# Side-chain changes in a minibinder against antibiotic biosynthesis monooxygenase

The target was antibiotic biosynthesis monooxygenase from Micrococcales.

Target sequence: MEAIDVSVYTLGIWLVHPGRENDFVQAWRDLARKTQEDFPHAKAVLMHDHDVPNRFISTGPWESLEQAEVWRASEMFKQSMEGMREMLEHFEARTLDEAASIG

Starting binder sequence: SRTPEELFDEAIRLLAEASDKGEAKRLERLVRERARRNAELGEKARASGGEPDDLAAYLDSLEDLIDLLKAFIRLMKKKQAEEAAQ

Structure prediction before any mutation:
Amino acid sequence: MEAIDVSVYTLGIWLVHPGRENDFVQAWRDLARKTQEDFPHAKAVLMHDHDVPNRFISTGPWESLEQAEVWRASEMFKQSMEGMREMLEHFEARTLDEAASIG
Amino acid sequence: SRTPEELFDEAIRLLAEASDKGEAKRLERLVRERARRNAELGEKARASGGEPDDLAAYLDSLEDLIDLLKAFIRLMKKKQAEEAAQ
């Protein structure tokens, strides 16, 4: 088997009720802060979709697939998602292996 | 298949064997937080005599706990394998 490790990313696709965008961004920041308490090296970015005013996309690398799985299964993540549910029209999550990169 | 108790015992054993004790402590907190919540919901369901809503909350929590424990065990075994390969 090839010995080269591949980076793992989580991806969140957030469709927010119109008018709730600022509340959502704050809730997402709280989730990110809490994530860093348990995973000090966690990094993530929340991006506002240029073409769809109420859609956001978040992504961040993880040290391994298993670390991302523990995070997503944590009580903190569950509670954060529950707290954001009324702001959201839709949420999708993906966990992705890096297939290719430059650098 | 392994019971939640068996998974929990394995998780705790793997934590005791972890070389990065700071990380192990943080991860142990995650496991214990969910286990505590599950126990609280289990007690509530038993105290209510098995009310359908209480049972549903307990079973959902149990499923979440099992998912967390399995992910945790995979994570710790991966770290052990990586350390052995160094």

All structures and binding effects described here came from computation, not measurement.

## Variant 1: A71E/L75K

The A71E/L75K variant was predicted to be a far weaker binder than the starting design, which was retained. On binder helix 3, Ala71 had rested against target Glu69 and Val70, and Leu75 against target Glu66, Gln67 and Val70. The variant could not be placed reliably on the target. Putting two charged side chains beside a nonpolar valine was probably costly, although their effects could not be separated.

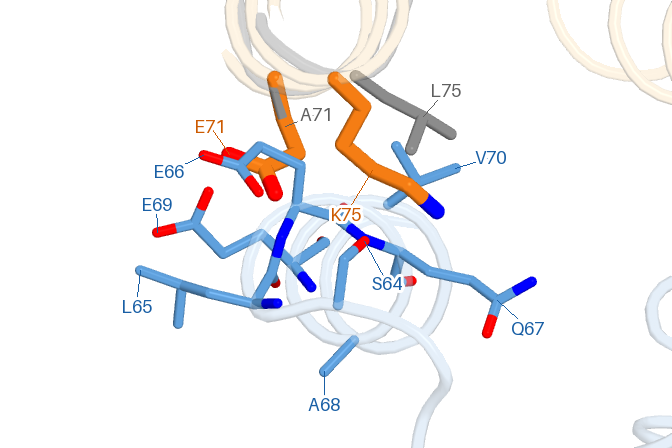
A71E/L75K laid onto the earlier pose, with old side chains in gray, new ones in orange and target residues, including Glu66, Gln67, Glu69 and Val70, in blue. These views use one predicted model apiece and draw its polar contacts as dashes; the discussion ignores those that don't recur across predictions.

## Variant 2: T3S

After T3S, the modelled interface was about as stable as before, and the change was not kept. Binder residue 3 lay in a loop and made no lasting contact with the target as either threonine or serine. Small shifts in the contacts of binder Arg34 had no evident consequence.

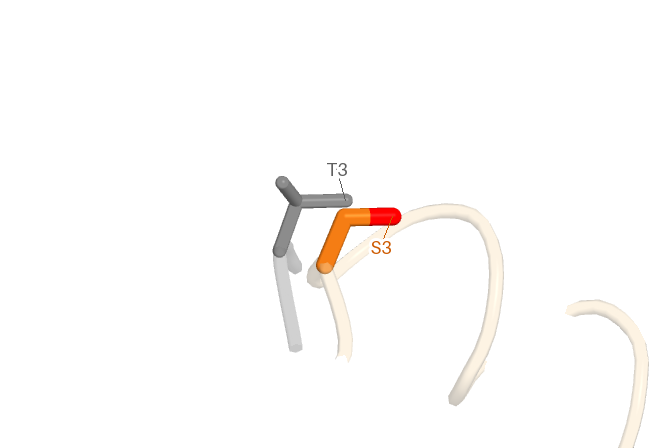
T3S, with no target residue near enough to be drawn.

## Variant 3: L30E

The L30E variant's predicted affinity sank far below that of the starting design, so leucine stayed. Leu30, on binder helix 2, had lain against target Asp38 and Phe39, whereas glutamate gave no dependable binding arrangement. A carboxylate would probably be repelled by the aspartate and pair poorly with the aromatic ring.

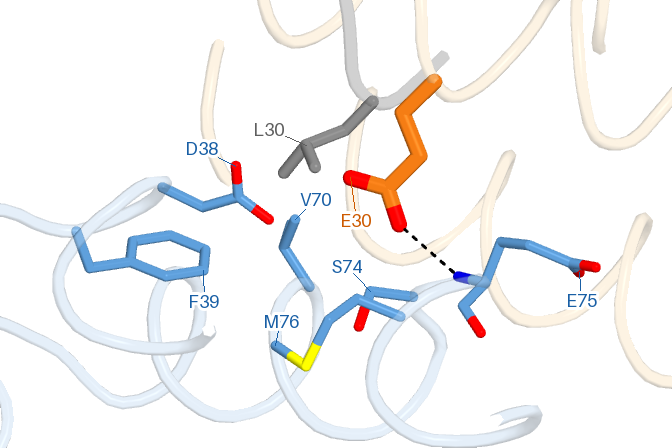
L30E among target Asp38, Phe39, Val70 and Ser74.

## Variant 4: D67T

With D67T in place, computed binding was far stronger than for the starting design, and this became the best design so far. Both side chains, on binder helix 3, only grazed target Ala73, so the contacts did not explain the gain. One possibility was that removing a negative charge eased the approach to an acidic target surface.

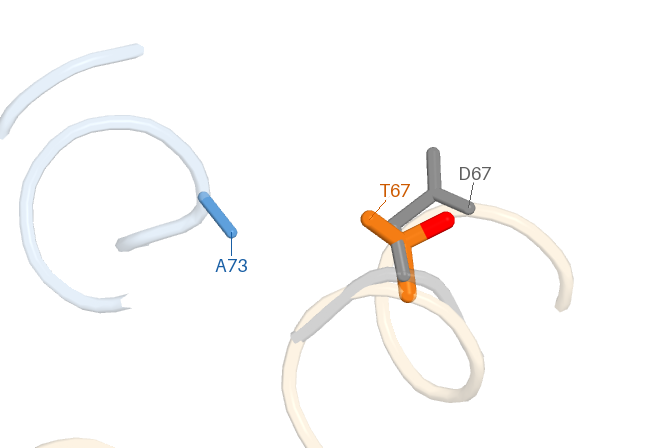
D67T beside target Ala73.

## Variant 5: L75E/K79H

Predicted binding deteriorated sharply after L75E/K79H, and both changes were discarded. On binder helix 3, Leu75 had covered target Glu66, Gln67 and Val70, while Lys79 had formed a salt bridge with target Glu63. No trustworthy complex emerged for the variant. Adding an acid and removing a reliable positive charge probably suited these target glutamates poorly.

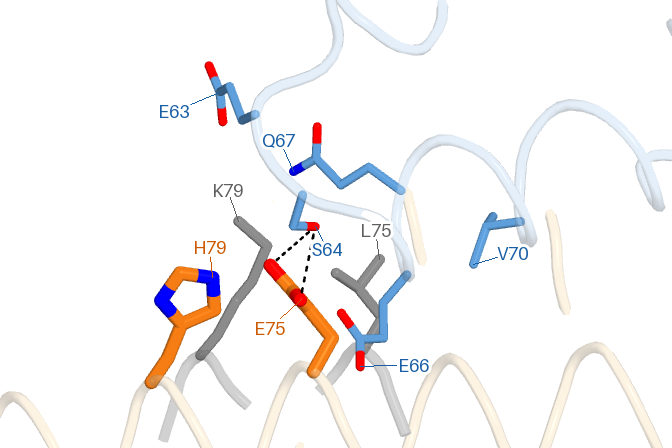
L75E/K79H near target Glu63, Glu66, Gln67 and Val70.

## Variant 6: L75Y/K78H

Given L75Y/K78H, binding was expected to diminish, and the D67T design was retained. On binder helix 3, Tyr75 still met target Glu66, Gln67 and Val70, and His78, like the lysine, met target Ser64 and Glu66. The unchanged partners left the loss unexplained, though a poorer fit of the rings or less positive charge may have contributed.

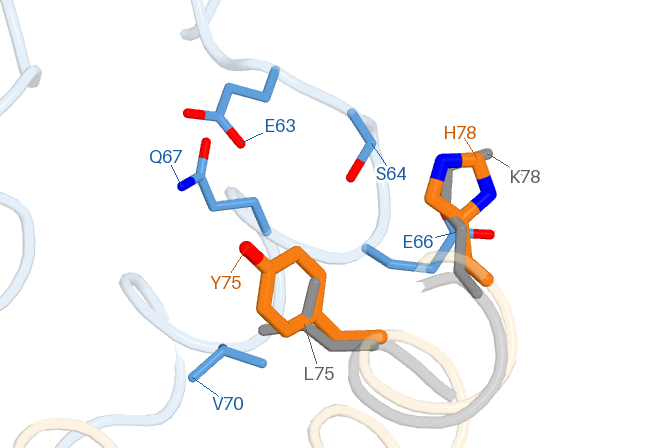
L75Y/K78H with target Ser64, Glu66, Gln67 and Val70.

## Variant 7: L27V

L27V gave a weaker predicted binder than the best design so far and was dropped. Leu27, on binder helix 2, had packed against target Phe39, but valine lost that contact and only brushed target Val70. Since both side chains were hydrophobic, the loss probably reflected shorter reach or a different shape.

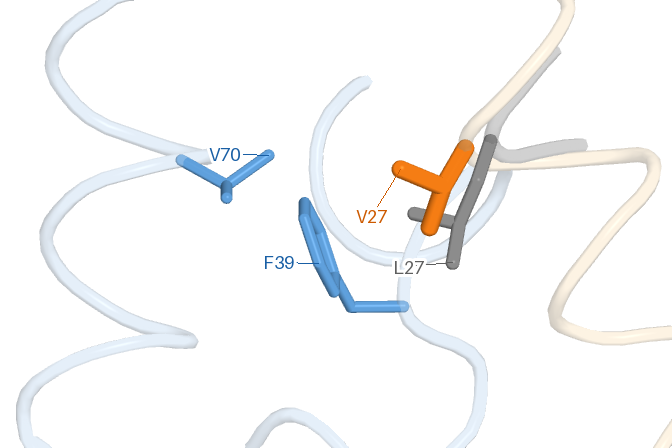
L27V with target Phe39 and Val70.

## Variant 8: D64S/L68I

The interface after D64S/L68I was modelled as much less stable, and the pair was rejected. On binder helix 3, Ser64 lost the aspartate's salt bridge to target Lys78. Ile68 scarcely reached target Val70, whereas leucine had sat against both Val70 and Ala73. Binder Glu33 and Arg34 also lost packing against target Glu75, as did binder Ala71 against target Val70. This broad loosening could not be assigned to either change alone.

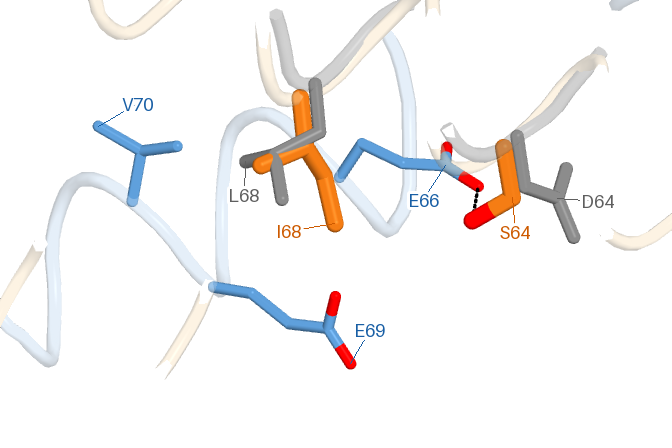
D64S/L68I near target Glu66, Glu69 and Val70, with the old binder laid onto the new pose.

## Variant 9: R26G

The R26G variant's predicted affinity fell below that of the best design so far, so arginine was kept. Arg26, on binder helix 2, had lain along target Asp38 and Pro40, while glycine hardly touched Asp38. A new hydrogen bond from binder Arg29 to the backbone of target Glu37 apparently did not make up for the lost packing. Glycine's flexibility may also have weakened the helix.

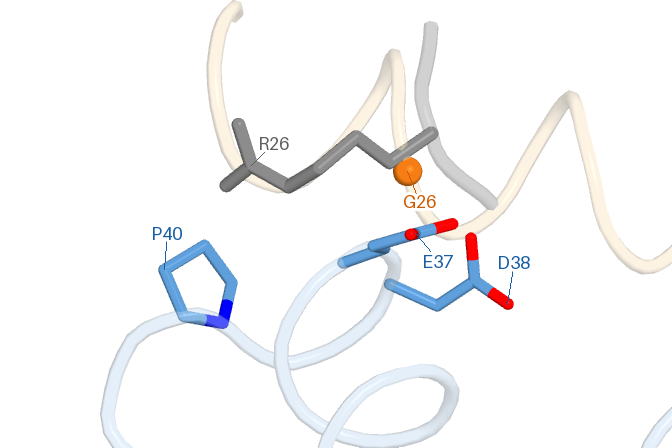
R26G beside target Glu37, Asp38 and Pro40.

## Variant 10: L68V/A71I

With L68V/A71I in place, computed binding was far weaker, and neither change was carried forward. Binder Leu68 had contacted target Val70 and Ala73, and binder Ala71 had contacted target Glu69 and Val70. The variant had no well-defined placement. Shortening one side chain while enlarging its neighbor on helix 3 may have spoiled the fit around Val70.

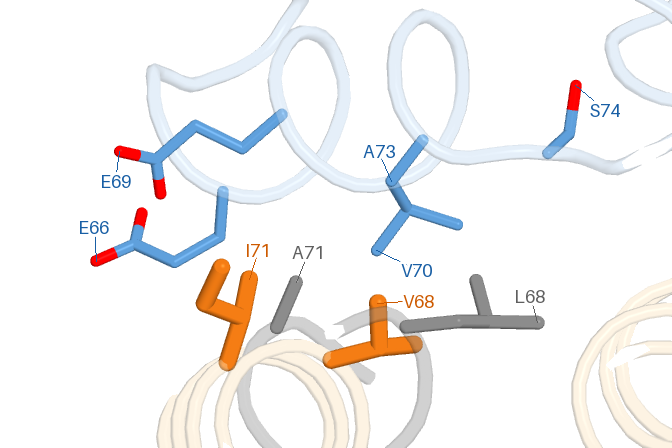
L68V/A71I near target Glu69, Val70 and Ala73.

## Variant 11: L30I/R37V

Predicted binding improved after L30I/R37V, and both changes joined D67T in the best design so far. On binder helix 2, Ile30 kept leucine's contacts with target Asp38 and Phe39 and added Val70 and Ser74. Val37 settled against target Glu75, which arginine had only skimmed. The added packing plausibly outweighed a lost contact between binder Lys78 and target Glu66, but neither change was tested alone.

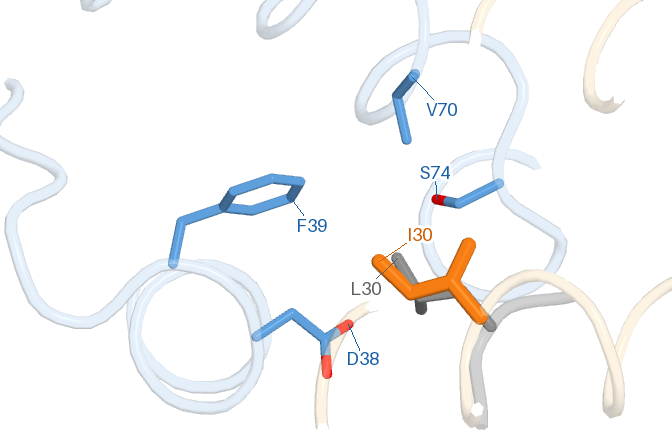
L30I among target Asp38, Phe39, Val70 and Ser74.

## Variant 12: R29E/L75F

Given R29E/L75F, weaker binding was expected, and the pair was set aside. Arg29, on binder helix 2, had formed a salt bridge with target Asp38, whereas glutamate found no stable partner. On helix 3, Phe75 kept leucine's contacts with target Glu66, Gln67 and Val70, and binder Phe72 gained packing against Val70. The charge reversal offered the simplest explanation, although the larger ring at position 75 could also have contributed.

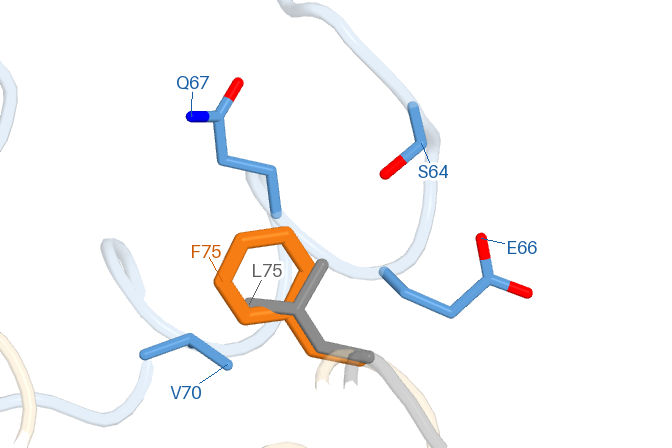
L75F with target Ser64, Glu66, Gln67 and Val70.

## Variant 13: I30Q/V37T

I30Q/V37T produced a far weaker predicted binder than the best design so far and was not adopted. Binder Gln30 touched and hydrogen-bonded to target Asp38 but gave up Phe39, Val70 and Ser74. Binder Thr37 retained only a trace of valine's contact with target Glu75. Neither the new hydrogen bond nor renewed packing of binder Lys78 against target Glu66 appeared to repay the loss of nonpolar packing on helix 2.

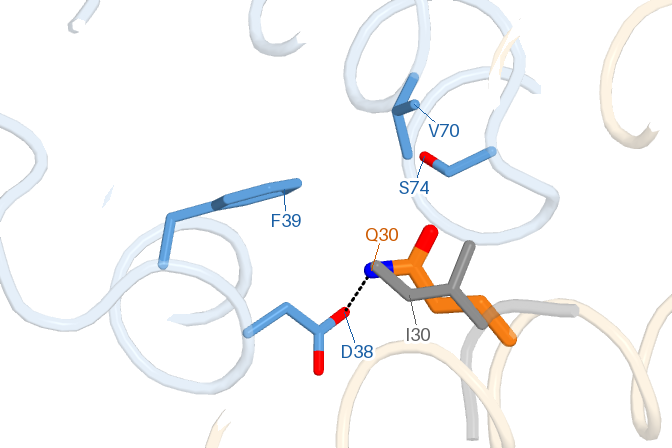
I30Q with target Asp38, Phe39, Val70 and Ser74.

## Variant 14: L68I/F72V

After L68I/F72V, the interface was predicted to be more stable, and this became the best design so far. On binder helix 3, Ile68 preserved the contacts with target Val70 and Ala73, while Val72, like phenylalanine, only grazed Val70. Elsewhere, binder Asp64 and Thr67 closed onto target Ala73, binder Ala71 exchanged target Glu69 and Val70 for Glu66, and binder Leu27 left target Phe39.

The pair may have let the helix seat differently. Because L68I had also been part of the much poorer variant 8, its value could not be judged apart from the accompanying changes.

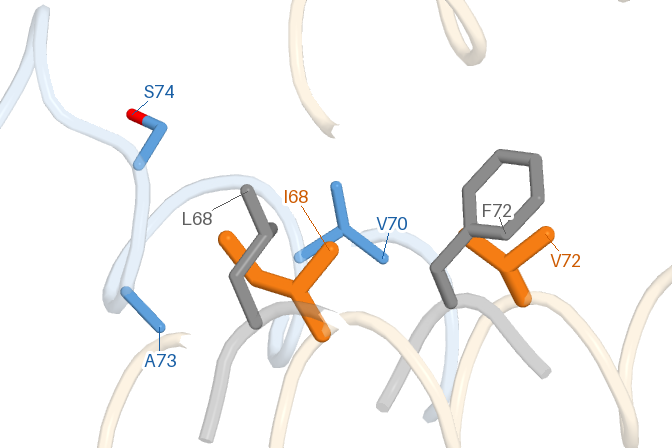
L68I/F72V near target Val70, Ala73 and Ser74.

## Variant 15: R74H

The R74H variant's predicted affinity stayed roughly level with the best design so far, and arginine was retained. On binder helix 3, histidine maintained packing against target Glu66 but lost the salt bridges to Glu66 and Glu69. Those bridges apparently added little net stability, as is common when water competes for exposed charges.

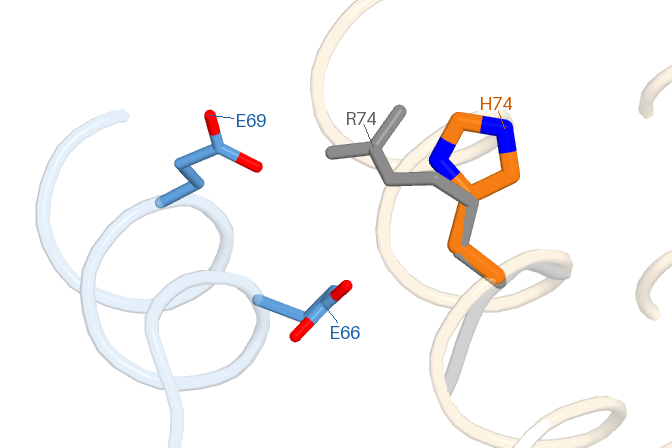
R74H beside target Glu66 and Glu69.

## Variant 16: E33D

With E33D in place, computed binding was about the same, and the change was not kept. Glu33, on binder helix 2, had leaned against target Glu75, which the shorter aspartate hardly reached. A contact between two acidic side chains was probably worth little to begin with.

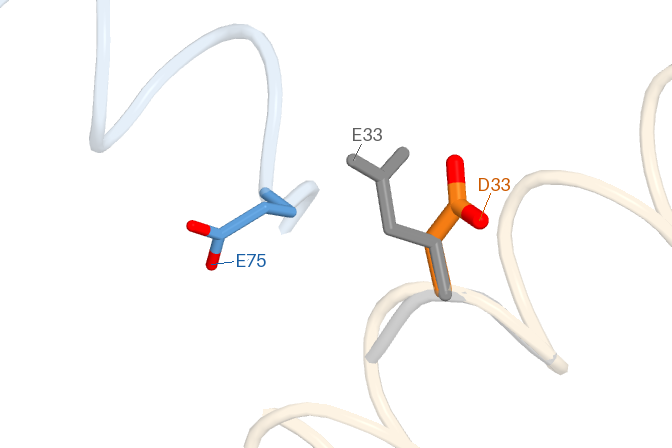
E33D beside target Glu75.

## Variant 17: R34Y/I68F

Predicted binding deteriorated greatly after R34Y/I68F, and both changes were discarded. Arg34, on binder helix 2, had hydrogen-bonded to the backbone of target Ala73 and Ser74 and formed a salt bridge with Glu75, despite lying near the like charge of target Lys78. Tyrosine merely rested against Ser74 and Glu75.

On helix 3, Phe68 kept target Val70 and Ala73 and added Ser74, and binder Asp64 and Ala71 also gained packing. However, binder Ile30 lost target Phe39 and Val70, and binder Glu33 lost target Glu75. The missing polar bonds, crowding by the rings, or both could have caused the decline.

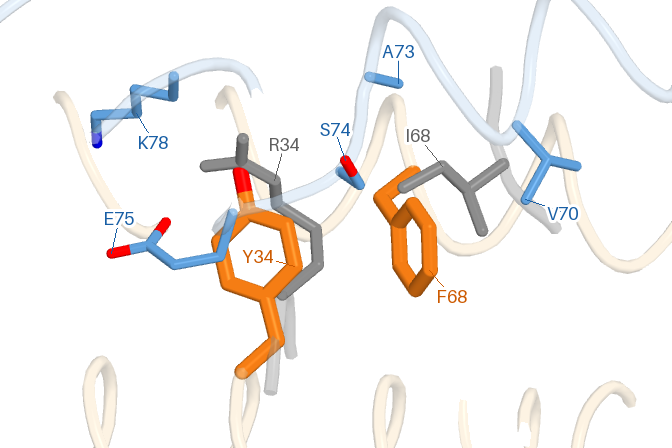
R34Y/I68F among target Val70, Ala73, Ser74, Glu75 and Lys78.

## Variant 18: D64S

Given D64S, binding was expected to be essentially unaltered, and aspartate was kept. On binder helix 3, serine lost the salt bridge to target Lys78 and most of the contact with target Ala73, while binder Lys78 gained packing against target Glu66. Binder Asp60 also paired with target Lys78 in the best design so far, perhaps making Asp64 dispensable. This tolerance suggested that the large loss in variant 8 depended on its combination of changes or its earlier background.

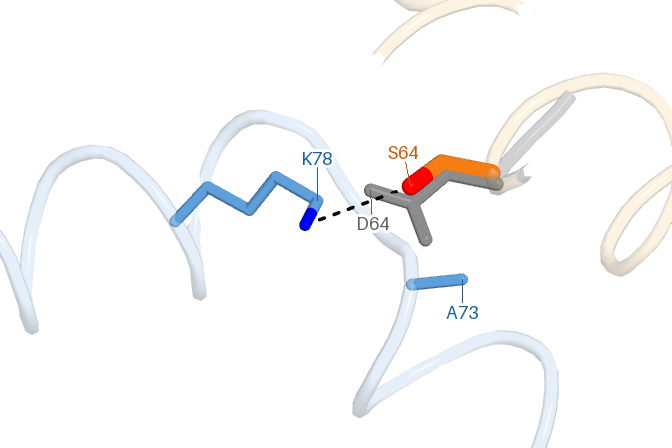
D64S with target Ala73 and Lys78.

## The final design and what the target favored

The best design overall was variant 14, carrying L30I/R37V/D67T/L68I/F72V. It was predicted to bind far better than the starting design, and its interface was modelled with confidence.

Final binder sequence: SRTPEELFDEAIRLLAEASDKGEAKRLERIVRERARVNAELGEKARASGGEPDDLAAYLDSLEDLITILKAVIRLMKKKQAEEAAQ

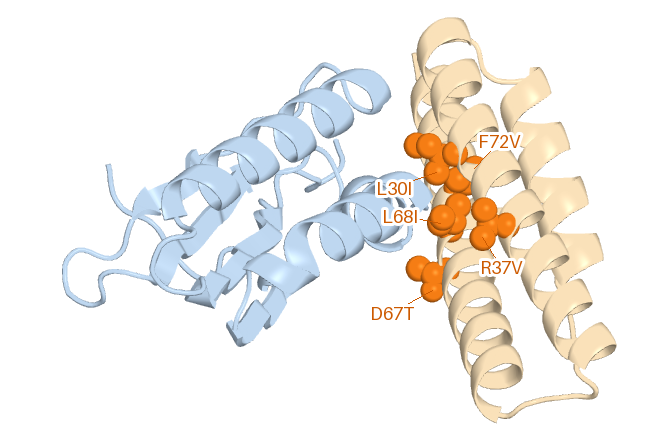
The final complex, with the target in pale blue, the binder in pale orange and the side chains that differ from the start as orange spheres.

The predictions favored two binder helices presenting medium-sized aliphatic side chains to target Phe39, Val70 and Ala73. Binder Ile30 and Ile68 formed this center, each having arrived together with a valine, at positions 37 and 72 respectively. Leucine was preferred to valine at binder position 27, and every variant that replaced Ala71 or Leu75 fared worse, though always with a second change present.

Around this center, the largely acidic target was met by binder Arg26 and Arg29 at target Asp38, and by binder Arg34 at target Glu75 and the adjoining backbone. Neutral threonine in place of aspartate at binder position 67 gave the only large predicted gain from a single change. Binder positions 3, 33, 64 and 74 tolerated the single changes tried.

The predictions argued against acid at binder positions 30 and 67 and glycine at 26. Paired changes also cautioned against acid at 29, charge at 71 or 75, polar side chains at 30 and 37, and aromatic rings at 34, 68 or 75. Overall, they favored a snug nonpolar center, with arginines to engage the acidic rim.